The target, bacterial 6-carboxy-5,6,7,8-tetrahydropterin synthase: MYRLKTSATFDSAHFLAGYDGKCANIHGHCWRIEAEFSGEELEPVGQERGMLMDFSVIKKAVRSLADSFDHTFIFEEGSLRPATISALTDEGFSLTPVPFRPTAENFAKCFFDKFAAQGLPVTKVRVYETQDNCAEYEVD

The starting binder, a 112-residue nanobody: EVQLVESGGGLVQAGGSLRLSCVASGITISNNNVAWYRQPPGNERDWVATIPGDLLFYADSVKGRFTVSRDNAKNTLYLQMNSLEPEDTATYYCWDDKWLIWGQGTLVTVSS

The site combined a target strand, around Leu95 to Val98, with nearby helices and loops. The binder's CDR2 lay against a hydrophobic patch around target Phe69 and Cys110, CDR1 met target Ser68, CDR3 reached target Ser94, and the framework covered target Glu77 and the helix at Ser86. Numbering is sequential along each chain, without an antibody scheme. All structures and effects here were computed rather than measured.

## Step 1: Three tyrosines

The changes were N33Y in CDR1 and P52Y and D54Y in CDR2. Binder Asn33 hydrogen-bonded to the backbone of target Ser68, Pro52 rested on target Phe69 and Thr96, and Asp54 grazed target Lys114. With these tyrosines, predicted affinity fell sharply. The binder could not be placed reliably, perhaps because of the added bulk.

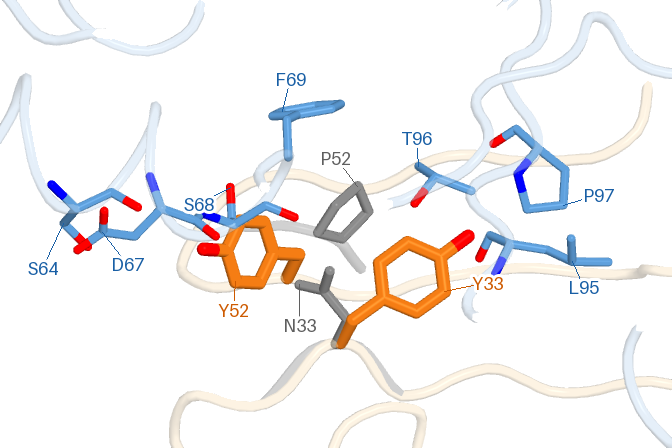
P52Y and N33Y overlaid on the earlier pose near target Ser68, Phe69 and Thr96, with old side chains gray, new ones orange and target residues blue. In every panel, a dashed line is a polar contact in that particular model; some don't hold up in repeat predictions, and the text doesn't count them.

## Step 2: Acid to amide in CDR3

D97N replaced an aspartate that hydrogen-bonded to target Ser94. When it was introduced, the modelled complex was tighter, and this became the running best. Binder Asn97 kept that bond and added one to the backbone of target Leu95. The likely advantage was that an amide can donate hydrogen bonds as well as accept them.

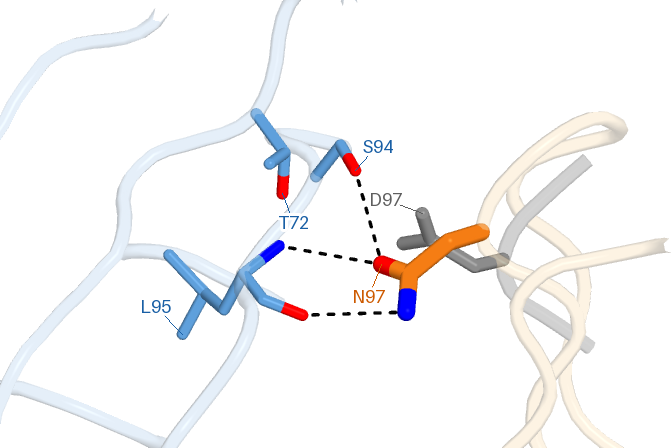
D97N beside target Thr72, Ser94 and Leu95.

## Step 3: Tyrosine at position 50

T50Y enlarged a CDR2 threonine that only brushed target Thr96 and Pro97. It left the binder predicted to bind far less tightly and was dropped. No dependable pose emerged, suggesting that the ring was hard to accommodate in this sequence.

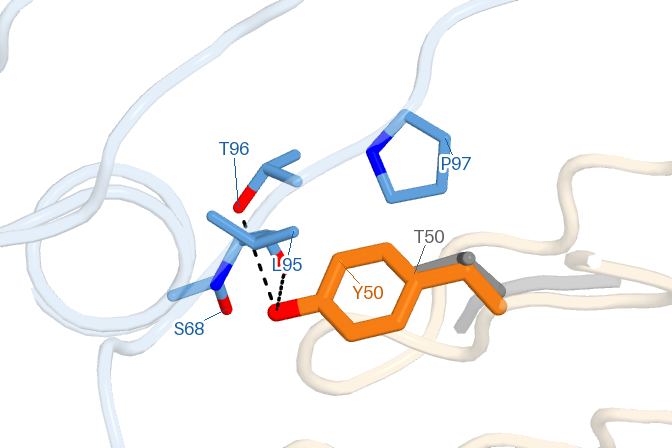
T50Y near target Ser68, Thr96 and Pro97.

## Step 4: Proline at position 59

A59P changed a CDR2 alanine at the edge of target Glu77. Computed affinity rose, and the proline joined D97N in the running best. Its ring sat against that glutamate and may also have stiffened the backbone, although binder Phe57 lost contact with target Phe69.

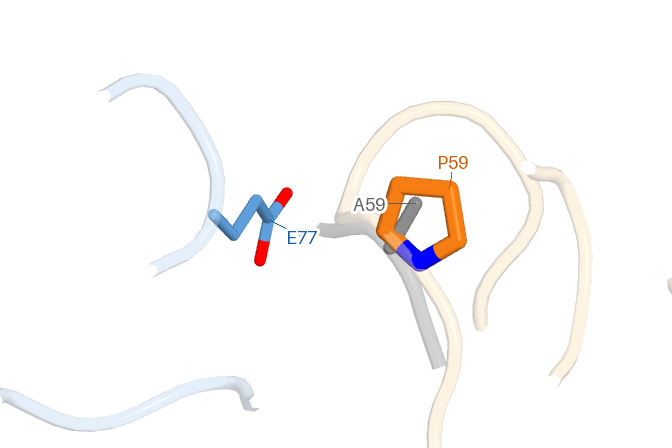
A59P beside target Glu77.

## Step 5: Position 50 revisited

T50Y came up again, now with binder Pro59 present and Thr50 resting on target Pro97. The predicted complex was much weaker, and the running best stood. Placement was again uncertain, so the proline evidently did not suffice to accommodate the tyrosine.

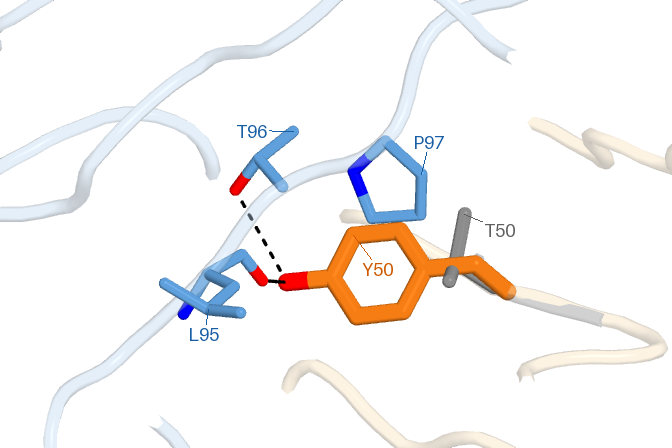
T50Y near target Leu95, Thr96 and Pro97.

## Step 6: Positions 50, 53 and 95

T50Y was combined with G53A and W95Y. Binder Thr50 touched target Pro97, the Gly53 backbone hydrogen-bonded to target Ser68 and Lys114, and Trp95 in CDR3 lay on target Gly92. The trio left the binder predicted to bind more tightly, and all three entered the running best.

Binder Tyr50 now covered target Thr96 and Pro97, Ala53 kept the backbone bonds while reaching target Leu65, and Tyr95 merely skimmed target Phe93. Binder Phe57 also regained target Phe69. Since T50Y alone had failed twice, one or both companions presumably helped the ring settle, but their contributions cannot be separated.

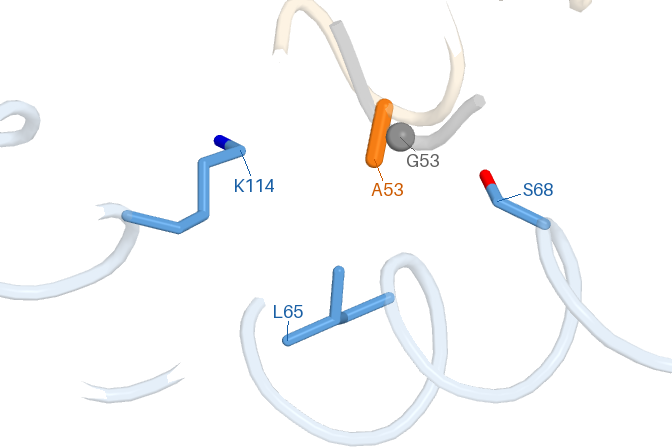
G53A with target Leu65, Ser68 and Lys114.

## Step 7: Arginine at position 53

A53R replaced the alanine tucked against target Leu65. With arginine there, expected affinity fell steeply, and alanine stayed. There was no reliable pose; a long cation probably suits neither the close quarters nor the neighbouring target Lys114.

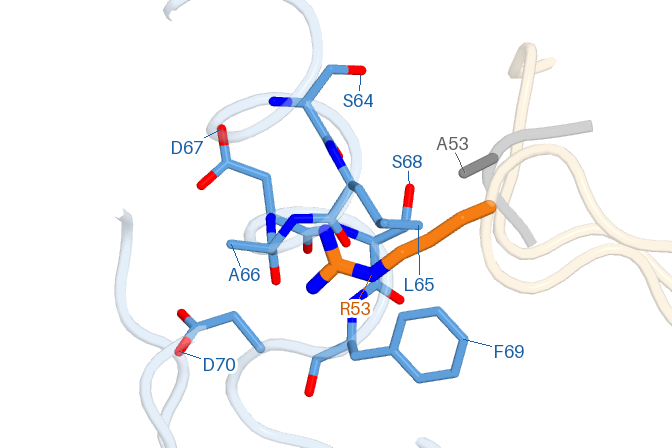
A53R overlaid on the earlier pose near target Leu65, Ser68 and Phe69.

## Step 8: Positions 50, 59 and 95

Y50L, P59K and Y95I replaced the binder's ring on target Thr96 and Pro97, its proline on target Glu77, and its tyrosine near target Phe93. The modelled complex was far weaker, and none was kept. The binder sat differently, with Leu50 on target Pro97 to Pro99 and neither Lys59 nor Ile95 making a lasting contact. The shift cannot be assigned to one change.

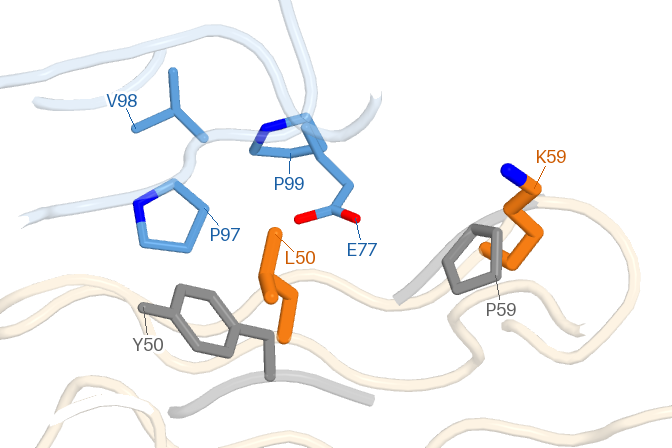
Y50L and P59K near target Glu77 and Pro97 to Pro99, with the old binder overlaid on the new pose.

## Step 9: Positions 55, 97 and 100

L55R, N97G and L100F came together. Binder Leu55 nestled against target Phe69, Cys110 and Lys114, Asn97 bonded to target Ser94 and Leu95, and Leu100 touched target Gly92 and Ser94. The variant was predicted to bind much less tightly and was discarded. It found no settled position, plausibly because a charge entered the hydrophobic patch while a bonding amide disappeared.

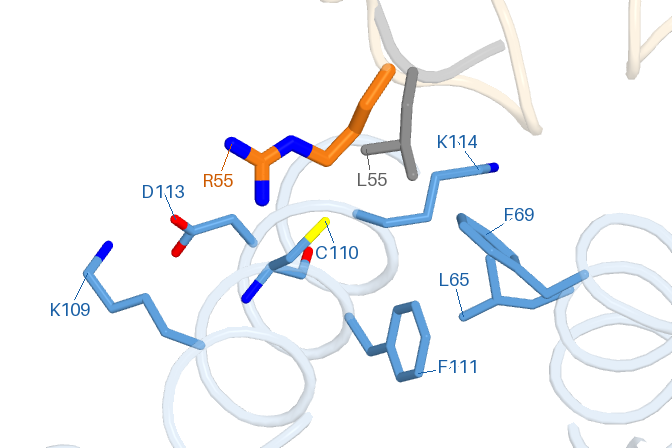
L55R overlaid on the earlier pose near target Phe69, Cys110 and Lys114.

## Step 10: Amide to acid in CDR1

N32D altered an asparagine with no persistent target contact. Predicted affinity held about steady, and the running best was unchanged. The aspartate also stayed clear of the target, which probably explains the indifference.

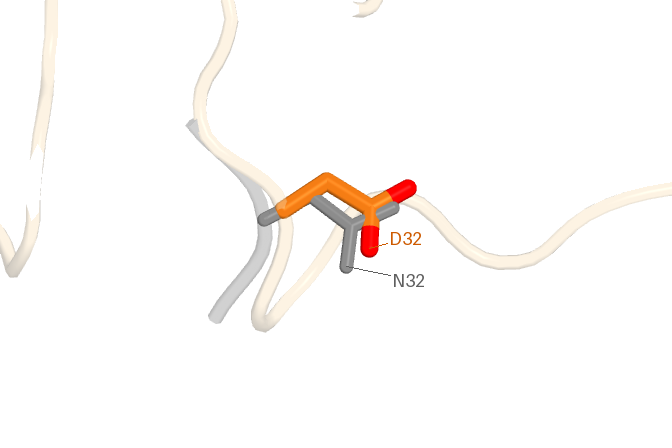
N32D, with no target residue close enough to draw.

## Step 11: Positions 33, 57 and 59

The changes were N33A, F57Q and P59S. Binder Asn33 bonded to target Ser68, Pro59 met target Glu77, and Phe57 lay among target Phe69, Val98, Pro99, Phe100 and Cys110. When they were introduced, the computed complex was far weaker, so they were dropped. No trustworthy pose remained. Losing the ring from its hydrophobic pocket is a plausible cause, though it was not isolated.

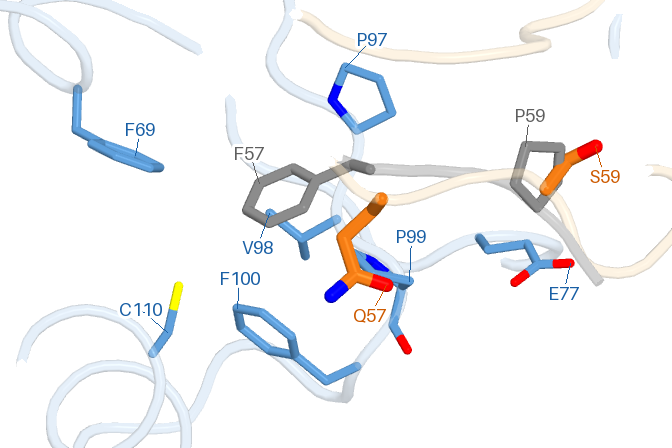
F57Q and P59S overlaid on the earlier pose near target Phe69, Glu77 and Phe100.

## Step 12: Positions 57, 59 and 97

F57L, P59A and N97H changed the same pocket ring, the proline on target Glu77 and the amide bonded to target Ser94 and Leu95. They left the binder expected to bind far less tightly and were not kept. With the pose unresolved, the contacts cannot say which mattered most, although P59A undid an earlier gain.

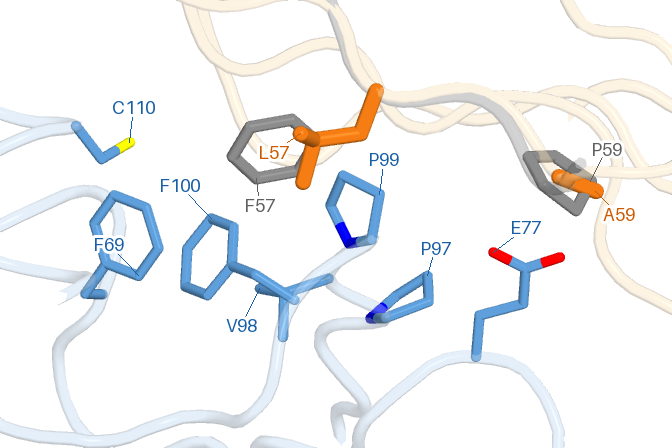
F57L and P59A overlaid on the earlier pose near target Phe69, Glu77 and Val98.

## Step 13: Leucine at position 97

N97L alone replaced the amide bonded to target Ser94 and the Leu95 backbone. Predicted affinity dropped heavily, and asparagine stayed. The binder lost its defined placement. Leucine is similar in size but has no hydrogen-bonding side chain, so those bonds were probably what this position supplied.

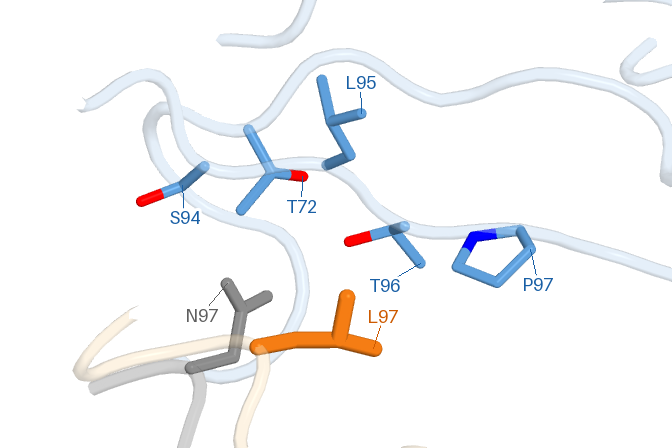
N97L near target Thr72, Ser94 and Leu95.

## Step 14: Positions 33, 50 and 95

N33V, Y50N and Y95H changed the binder residues facing target Ser68, Thr96 with Pro97, and Phe93, respectively. The modelled complex was much weaker, and the running best stood. Binder Val33 touched target Ser68 without hydrogen bonds, Asn50 bonded to the backbone of target Pro97 but no longer reached Thr96, and binder His95 had no stable partner. The new bonding apparently could not offset the losses.

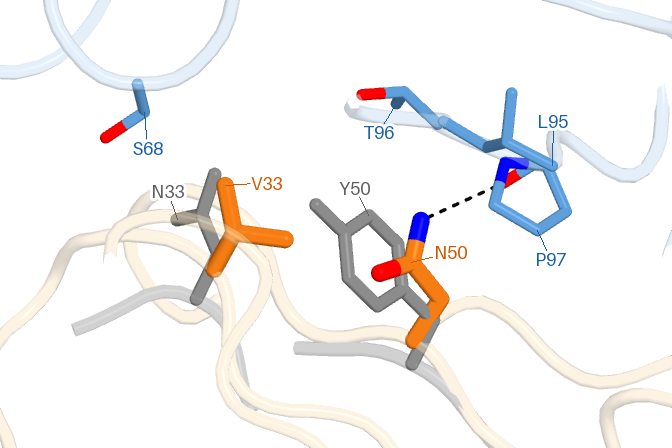
Y50N and N33V near target Ser68, Thr96 and Pro97.

## Step 15: Tyrosine at position 55

L55Y enlarged the leucine lying against target Phe69, Cys110 and Lys114. It left predicted binding far looser and was rejected. No convincing pose was found, suggesting that the rigid, hydroxyl-tipped ring fitted this spot poorly.

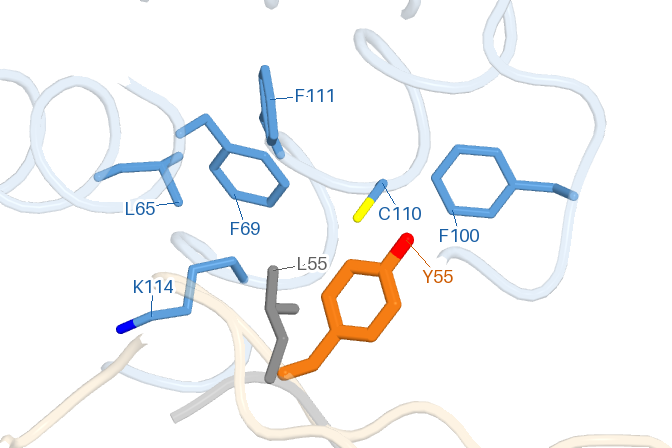
L55Y overlaid on the earlier pose near target Phe69, Cys110 and Lys114.

## Step 16: Glycine in CDR1

S30G removed a serine side chain that had no regular contact with the target. Computed affinity stayed about level, and the change was not carried forward. Glycine made no lasting contact either, consistent with a position outside the interface.

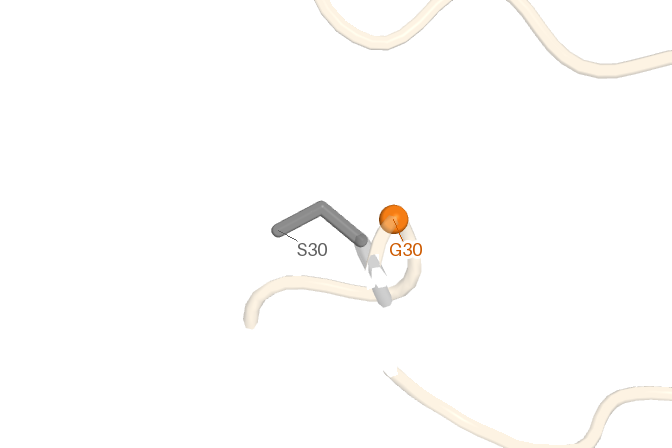
S30G, with no target residue near enough to show.

## Step 17: Glycine at position 55

L55G removed the side chain that met target Phe69, Cys110 and Lys114. The predicted complex was far weaker, and leucine stayed. The binder could not be positioned with any certainty. Taken with the tyrosine result, this suggests that the spot needs filling by a hydrophobe of about leucine's size.

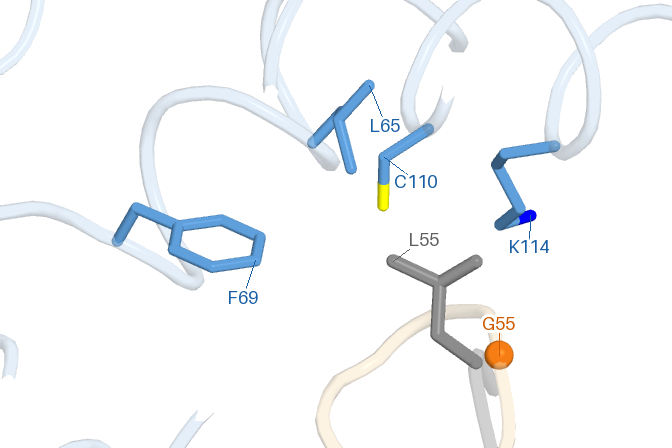
L55G overlaid on the earlier pose near target Leu65, Phe69, Cys110 and Lys114.

## What the target wants

The best design carried T50Y, G53A, A59P, W95Y and D97N: EVQLVESGGGLVQAGGSLRLSCVASGITISNNNVAWYRQPPGNERDWVAYIPADLLFYPDSVKGRFTVSRDNAKNTLYLQMNSLEPEDTATYYCYDNKWLIWGQGTLVTVSS

Its interface was confidently modelled, and it was predicted to bind far more tightly than the start.

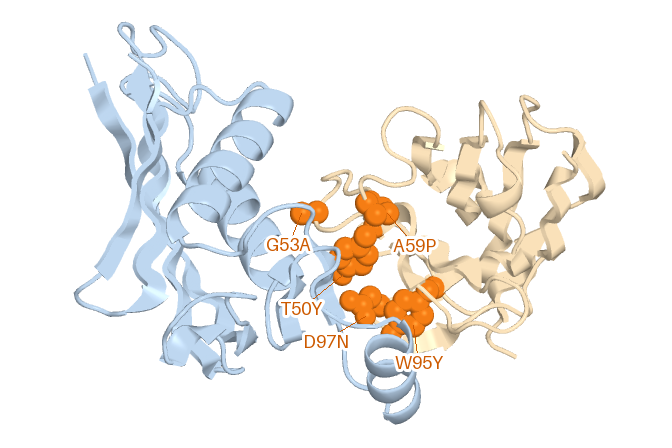
The final complex, with the target pale blue, the binder pale orange and side chains that differ from the start as orange spheres.

The predictions favor a closely fitted, hydrophobic CDR2, with binder Leu55 and Phe57 against target Phe69 and Cys110, a small residue at 53 beside target Leu65, and proline at 59 against target Glu77. The case for Phe57 rests on its contacts and on combined changes. Binder Tyr50 over target Thr96 and Pro97 was favored only in the company of Ala53 and Tyr95.

Around that core, they favor hydrogen-bonding amides: binder Asn97 for target Ser94 and Leu95 and, less certainly, binder Asn33 for target Ser68. The framework also took part, with binder Glu44 bonded to target Ser86, Arg45 forming a salt bridge with target Asp90 and Trp47 lying on target Phe75 and Pro97, though none was varied.

They argue against arginine at binder position 53, tyrosine or glycine at 55, leucine at 97, and tyrosine at 50 on its own. The changes tried at binder positions 30 and 32 made little predicted difference.